# Designing a minibinder against a cyanobacterial F5/8 type C domain

The target is an F5/8 type C domain-containing protein from Cyanophyceae, possibly just one domain of it. The site is a patch of loops, approached by a helical minibinder of 82 residues. All structures and binding outcomes here are computed, and none is measured.

Target: MRKEIVDSGPLNPRSATTGELDIINIATVQLTSEDSDHPIERVFDQQHGKGATYWAAATSGPQTITLVFDQPQVIRKIQLEIEEVEVSRTQVLQISVSHNGGQSFEKVLEQDYTFSPPGTTFQCEDWTVNLEQVTHFSLKIIPDRDHHLALAKLSSLILYCLDGSC

Starting binder: NRKASEEEKEIFREMTDTLYALRQYFKKEIEKGNDETKEEREKVLKIIEGLIEFARKNFGDDKKVFEEFIRAFKRLMEVLKQ

Predicted structure:
């Protein structure tokens, strides 16, 4: 026998009203590398701000992180955070999505992030987008525009649907 | 002049990528907890990390720096053959 407690209030415990996608439970994360001390789980662990946990690449050069959704998703907002406290560099980030099971990708945006420790060490972004039927969300990260020997890093990635029907 | 060639810079990047791969390998081997060789592996990991830091801090056009890095890299490779 399954028991349900019915609450006529506005709140739902899993509450889609916040619109945040539960990426760990709805997607497979594919990645090109990870430092064993800074695995990809650190991007999705609800840690924010300076000194928070992060994913780091295990090799220099471009990296790709792809979210493969169990079911197509609606994405209305993208939030991310990046921190670099050791080296001056310009990390380039490119977001692409697929609507057809990864057969083709459309470019959504590209952004550069320049770090100059100890001055500029932390960047965060909040983008409004209008993406529907997203089967794959791909993040290409170039760790340094000038091809220095840096490692790509990512501290947080949050996707929102913000649609009442999610 | 003491400039490194584009070929020398590419070799420098390739050697550094090898160091990153070795760093991950030794981190994983240390985590497996083989106590008999753990201290030796930790010493090798420190050498690898030191060479990576040297490469990041000194990457540029200076040919003398590239030659020093190559010599240190070759010494590490000799140690790893044992």
């Amino acid at each position: 026998m399954r028991k349900e407690i019915v609450d006529s209030g506005p709140l739902n415990p899993r509450s889609a009203t916040t619109g945040e996608l539960d990426i760990i439970n709805i997607a497979t994360v594919q990645l090109t590398s990870e430092d064993s001390d800074h695995p990809i789980e650190r991007v999705f662990d609800q840690q924010h701000g300076k000194g928070a946990t992060y994913w780091a690449a295990a090799t220099s050069g471009p990296q790709t992180i792809t979210l493969v959704f169990d079911q197509p998703q609606v994405i209305r907002k993208i939030q991310l955070e990046i921190e670099e406290v050791e080296v001056s560099r310009t990390q380039v980030l490119q977001i692409s999505v697929s609507h057809n099971g990864g057969q083709s990708f459309e470019k959504v945006l590209e952004q550069d992030y320049t770090f100059s420790p100890p001055g500029t060490t932390f960047q965060c972004e909040d983008w409004t987008v209008n993406l529907e039927q997203v089967t794959h969300f791909s993040l290409k990260i170039i760790p340094d525009r000038d091809h220095h020997l840096a490692l790509a890093k990512l501290s947080s990635l949050i996707l929102y649907c913000l649609d009442g029907s999610c | 002049n003491r400039k490194a060639s584009e070929e020398e810079k590419e070799i420098f990047r390739e050697m550094t990528d090898t160091l990153y791969a070795l760093r991950q390998y030794f981190k994983k081997e240390i985590e497996k907890g083989n106590d008999e060789t753990k201290e030796e592996r930790e010493k090798v990991l420190k050498i690898i990390e030191g060479l990576i830091e040297f490469a990041r801090k000194n990457f540029g056009d200076d040919k003398k720096v590239f030659e020093e890095f190559i010599r240190a890299f070759k010494r590490l490779m000799e140690v790893l053959k044992q």

The site takes in the target's acidic E34–D37 stretch, A57–S60, E86, V87 and D146–L151. Each trial modifies the best design so far and is compared with it.

## Around the target's L149 and along helix 1

Trial 1 is A55I. Following this change, the complex is predicted to be less stable. The binder's A55, on helix 2, only grazes the target's L149, and with isoleucine no reliable binding pose emerges. There may be too little room for a branched side chain, so alanine stays.

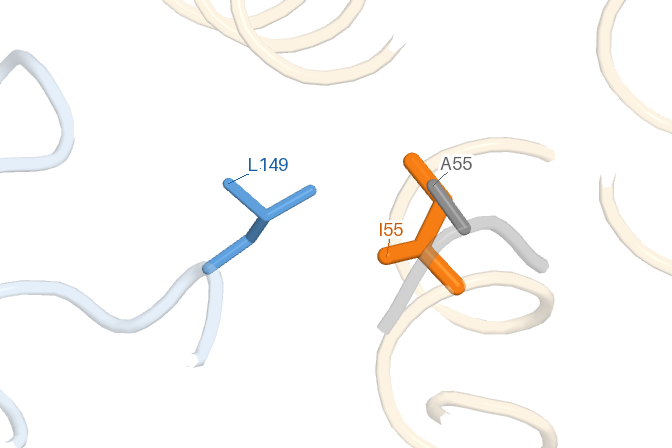
Binder change A55I beside target L149, with the old side chain gray, the new one orange and target residues blue. The close-ups each come from a single predicted structure, whose polar contacts are dashed; a bond that most other predictions lack is treated as absent in the text.

Trial 2 pairs D17N with Q24W, and predicted binding drops sharply. On helix 1, the binder's D17 hydrogen bonds to target S60, while its Q24 hydrogen bonds to target D35 and the S36 backbone and rests against A58. The variant cannot be placed with confidence. Tryptophan is a plausible culprit, being too bulky to mimic glutamine's amide, but the changes are not separated. Both are discarded.

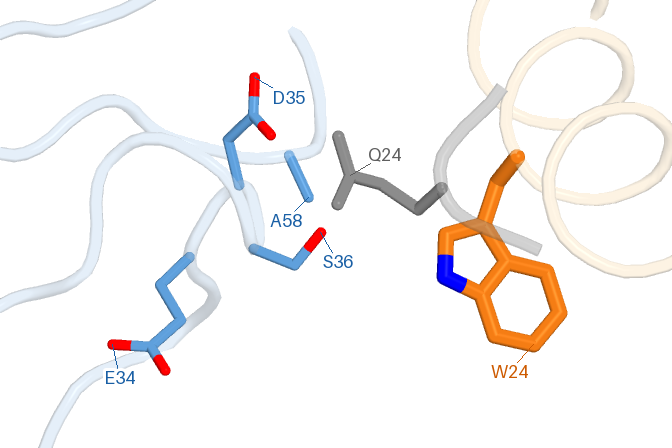
Binder change Q24W with target E34, D35, S36 and A58.

Trial 3, A55G, leaves predicted affinity about level. Glycine skims the target's L149 much as alanine does, although the binder's R56 loses its packing there. The methyl group seems to contribute little, and A55 remains.

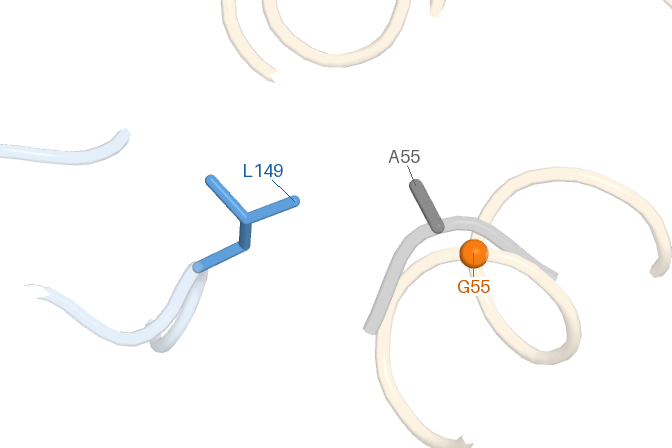
Binder change A55G beside target L149.

Trial 4 is F59V, with which the binder is expected to bind less tightly. Its F59, in the loop after helix 2, packs against target L149, whereas the valine variant has no dependable pose. Valine probably lacks the ring's reach, and F59 is retained.

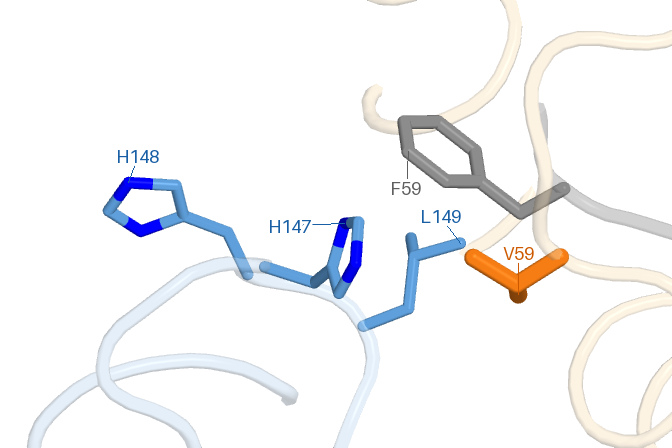
Binder change F59V with target H147, H148 and L149.

## Helix 1 and the acidic loop

Trial 5 is A21E, and the predicted outcome is better engagement of the target. Neither side chain at this helix 1 position makes a steady target contact, so contacts do not explain the gain. A21E is carried forward.

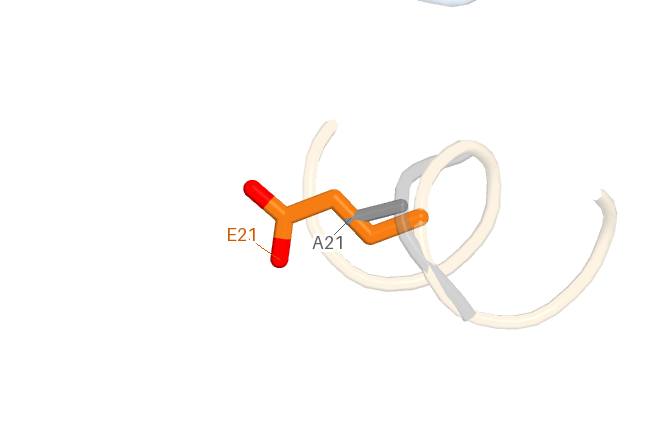
Binder change A21E, with no target residue near enough to draw.

Trial 6 is K27F. Following it, the modelled complex is far less stable. The binder's K27 forms salt bridges with target D35 and D37, and with phenylalanine no convincing pose is found. An uncharged ring is presumably a poor partner for these carboxylates, so lysine stays.

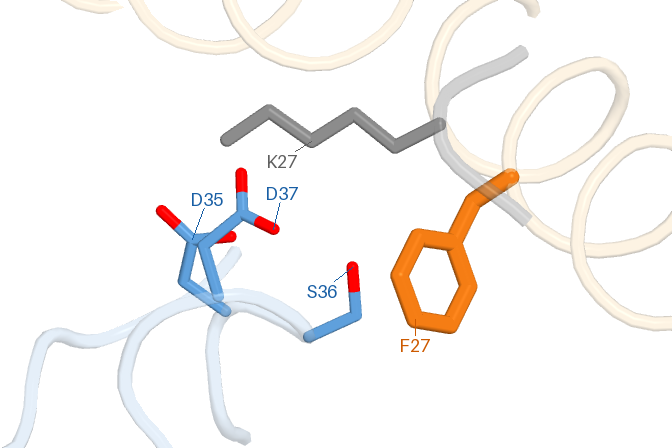
Binder change K27F, laid onto the earlier design's pose, with target D35, S36 and D37.

Trial 7 combines E31R and R56L, and predicted binding rises. On helix 1, the binder's E31 puts negative charge near target D37. Arginine replaces that repulsion with a salt bridge and also hydrogen bonds to target S36, though the binder's K28 stops touching S36.

On helix 2, the binder's R56 by now rests on target V87, while leucine covers V87, L149 and A150, a nonpolar patch that suits it. Either change could account for the gain, and both are kept.

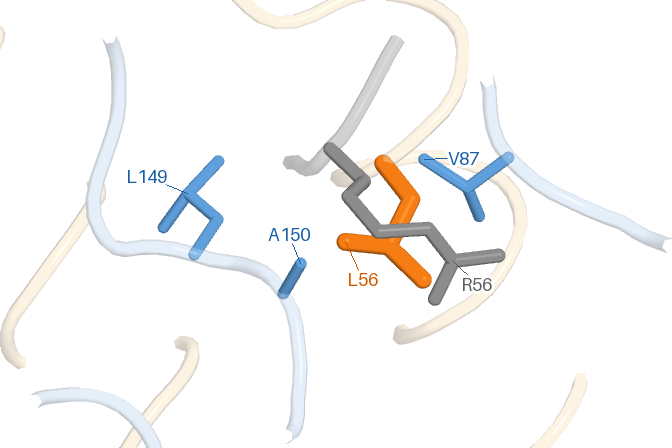
Binder change R56L with target V87, L149 and A150.

## The N-terminus and the nonpolar patch

Trial 8, A4M, gives a predicted gain in affinity. This position in the binder's N-terminal loop has no steady target contact before or after, leaving the reason unclear. M4 joins the best design so far.

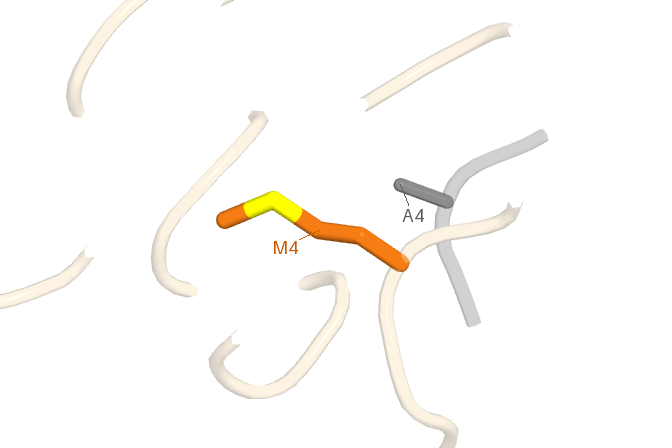
Binder change A4M, with no target residue near enough to draw.

Trial 9 brings F12I and L56F, and the binder is expected to bind much less tightly. Its F12, on helix 1, lies against target L149, but isoleucine loses that contact. Phenylalanine at binder position 56 touches the nonpolar patch and reaches target H147 too. The added contact does not rescue the pair, perhaps because losing the F12 ring costs more or because F56 crowds the patch. Neither is adopted.

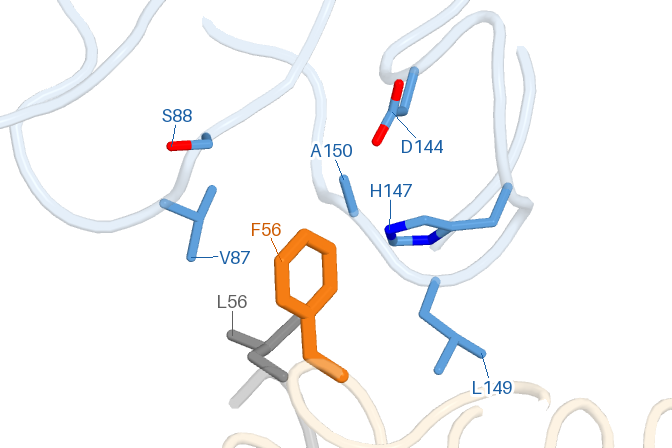
Binder change L56F with target V87, S88, D144, H147, L149 and A150.

## Both ends of helix 1

Trial 10 is R23G with R31A, and the predicted outcome is a large loss of engagement. The binder's R23 and R31 form salt bridges with target D35 and D37, respectively, and the variant has no trustworthy pose. Removing positive charge opposite an acidic loop is a likely cause, and glycine may also weaken the helix. Both arginines stay.

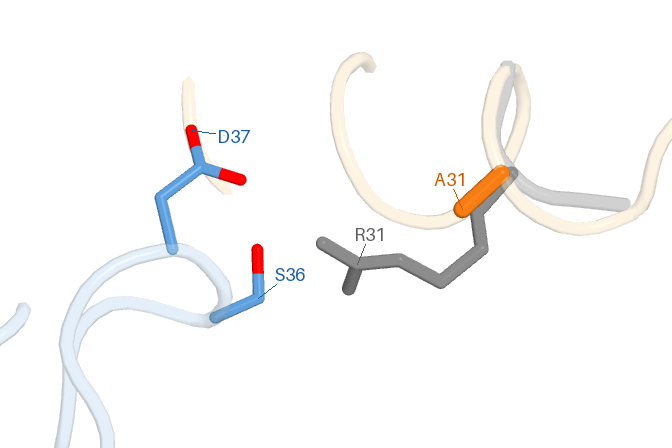
Binder change R31A, laid onto the earlier design's pose, with target S36 and D37.

Trial 11 makes T16Q, D17S and E68A. Following these, the complex is predicted to be far less stable. Beforehand, the binder's T16 packs against target L149, its D17 hydrogen bonds to target S60, and its E68, on helix 3, has no steady target contact. Afterwards the pose is too uncertain to assign blame, and the set is dropped.

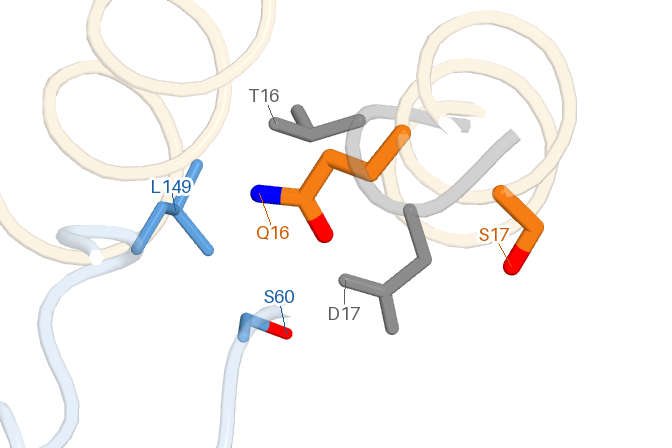
Binder changes D17S and T16Q, laid onto the earlier design's pose, with target S60 and L149.

Trial 12 is R13Y, and predicted binding stays about level. The binder's R13 hydrogen bonds to the target's H147 backbone and lies on L149. Tyrosine gives up the bond but packs against H148 as well as L149, apparently an even trade. The best design so far is unchanged.

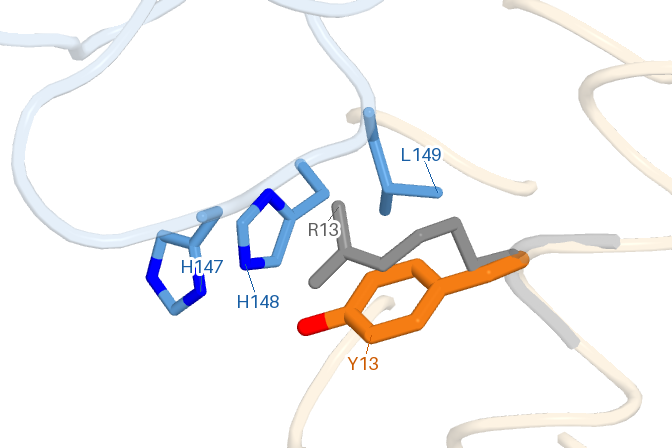
Binder change R13Y with target H147, H148 and L149.

Trial 13, R13Y plus D17S, yields a predicted affinity gain. Tyrosine makes the same trade as before, while serine loses the hydrogen bond to target S60 and makes no steady contact. Comparison with trial 12 points to D17S as helpful, at least alongside Y13. Shedding negative charge near an acidic target may be worth more than that bond, although D17S is also part of trial 11's large loss. Both changes are carried forward.

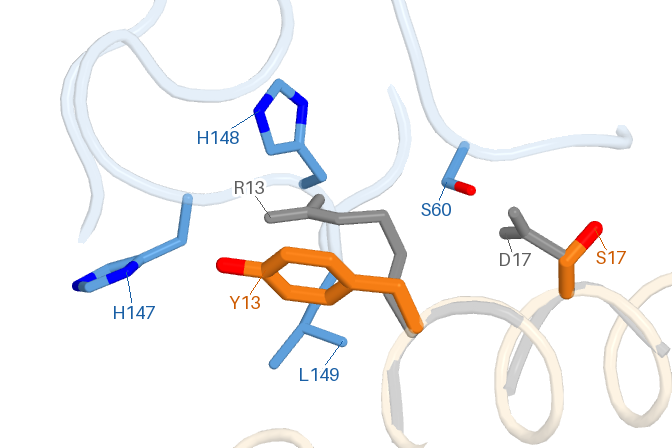
Binder changes R13Y and D17S with target S60, H147, H148 and L149.

## The binder's periphery and the rim of L149

Trial 14 introduces S5T, K32E and G60N, with which the binder is expected to bind more tightly. Binder positions 5 and 60 are in loops and 32 is on helix 1, and none steadily touches the target before or after. Elsewhere, the binder's L56 regains packing on target A150, a contact that comes and goes, and its R31 loses the salt bridge to target D37. The effect seems indirect, and all three are kept.

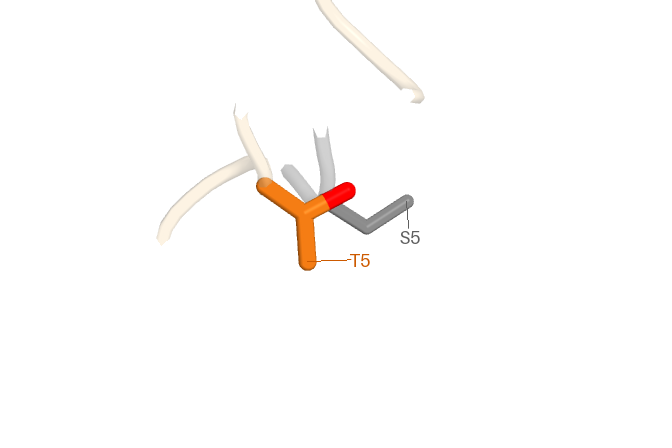
Binder change S5T, with no target residue near enough to draw.

Trial 15 is T16Q with K57R, and the predicted outcome is little change. The binder's Q16 packs on target L149 as threonine does and adds a hydrogen bond to its backbone. On helix 2, the binder's K57 brushes target E86, while arginine makes no steady contact. Binder Y13 also gains a hydrogen bond to target H147, and binder Y20 gains packing on L149. These extras bring no clear benefit, and the pair is set aside.

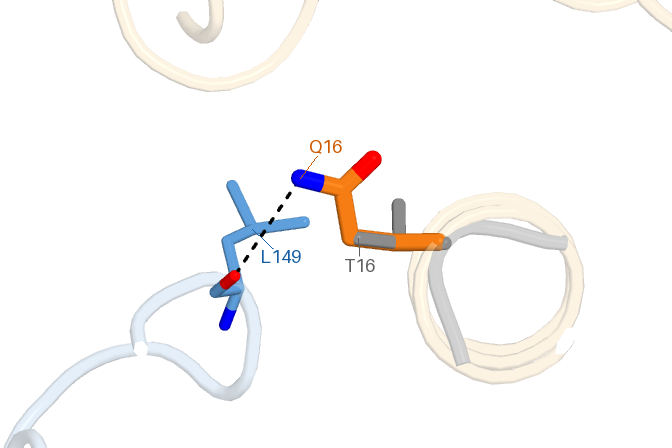
Binder change T16Q beside target L149.

Trial 16 pairs R2K with T16Q. Following them, the modelled complex is far less stable. Binder position 2, in the N-terminal loop, has no steady target contact either way. Q16 still packs on target L149, without the backbone bond this time, and binder R23 regains its salt bridge with target D35. The contacts do not explain so large a loss, and trial 15 argues against blaming glutamine alone. Neither change is kept.

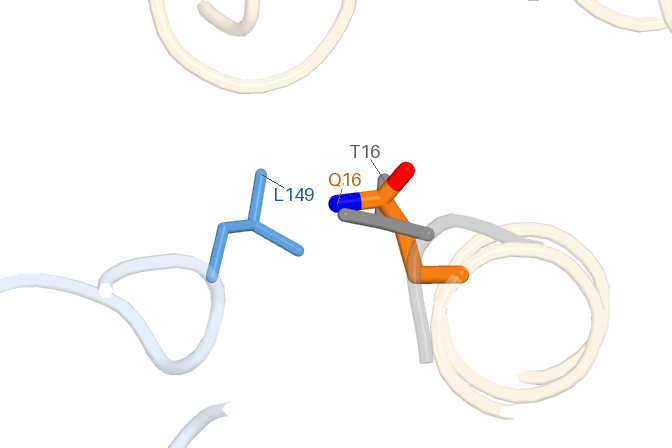
Binder change T16Q beside target L149.

## The acidic loop and the edge of the nonpolar patch

Trial 17 is K27Q with A55D, and predicted binding falls steeply. The binder's Q27 only grazes target D35 and D37, where lysine forms salt bridges. Binder Q24 also loses its hydrogen bonds and its packing on target A58, although binder R31 recovers its bridge to D37. At binder position 55, aspartate skims target L149 as alanine does, but brings a charge beside a nonpolar group. Losing lysine's charge would fit trial 6, though A55D may share the blame. Both are discarded.

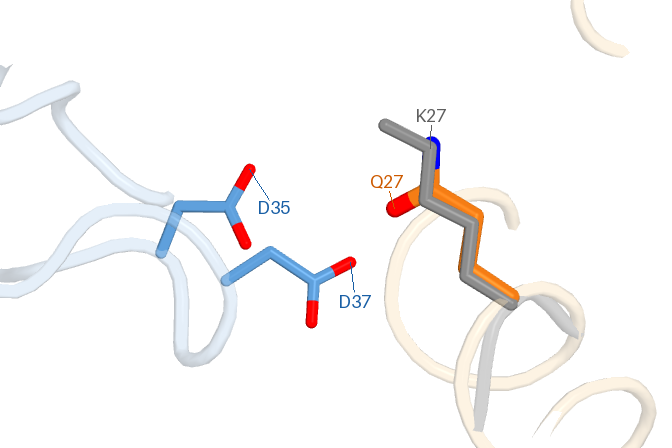
Binder change K27Q, with the old binder laid onto the new pose, beside target D35 and D37.

Trial 18 combines R23N, R31M and F59Y, giving a large predicted loss of affinity. By now the binder's R23 only brushes target D35, A57 and L151, and its R31 only brushes S36. Their replacements make no steady contact, while binder Y59 packs on target H147 and L149 just as phenylalanine does. As in trial 10, the arginines may matter through longer-range attraction, but the tyrosine hydroxyl could also carry a cost. None is adopted.

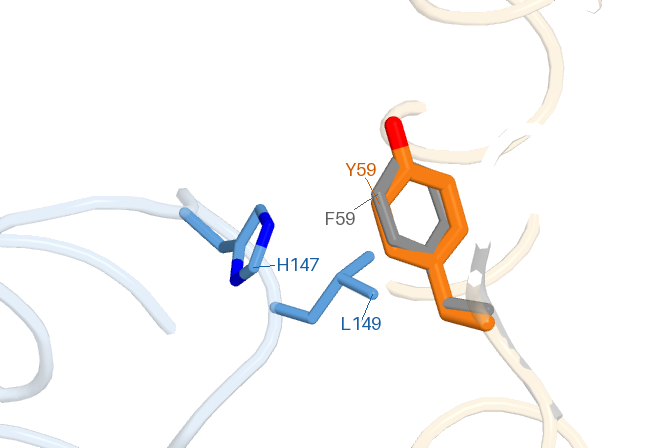
Binder change F59Y with target H147 and L149.

## What this target wants

The overall best design comes from trial 14 and carries A4M, S5T, R13Y, D17S, A21E, E31R, K32E, R56L and G60N. It is predicted to bind far better than the start, with a confidently modelled interface.

Final binder: NRKMTEEEKEIFYEMTSTLYELRQYFKKEIREGNDETKEEREKVLKIIEGLIEFALKNFNDDKKVFEEFIRAFKRLMEVLKQ

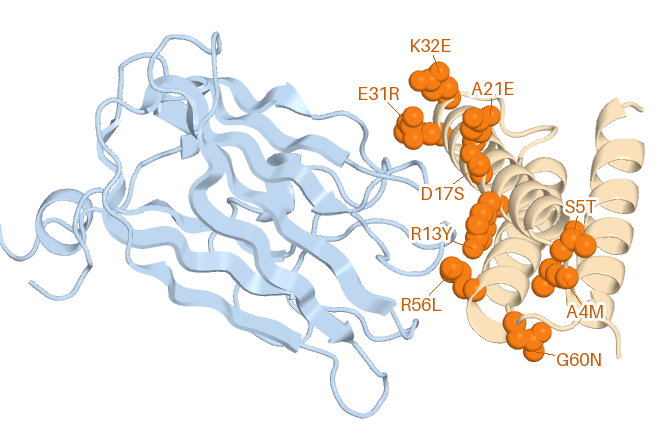
The whole final complex, with the target pale blue, the binder pale orange and side chains that differ from the start as orange spheres.

The predictions favor enclosing the target's L149 with the binder's F12, Y13, T16, L56 and F59. Rings suit positions 12, 13 and 59, with Y13 and F59 also reaching the target's histidines, while L56 extends the cover to target V87 and A150. Binder Y20 hydrogen bonds to the L149 backbone and rests on target S60 and L151, though no trial varies it.

Opposite the target's D35–D37 loop, they favor the amide of binder Q24 and the positive charge of K27, probably supported by arginines at 23 and 31. Small residues suit binder position 55 and, alongside Y13, position 17.

They disfavor removing positive charge near the acidic loop, trading the rings at 12 or 59 for branched side chains, and putting bulk at 24 or 55, although several of these lessons rest on combined changes. Extra contacts alone do not ensure better predicted binding, and some gains come from positions with no steady target contact at all.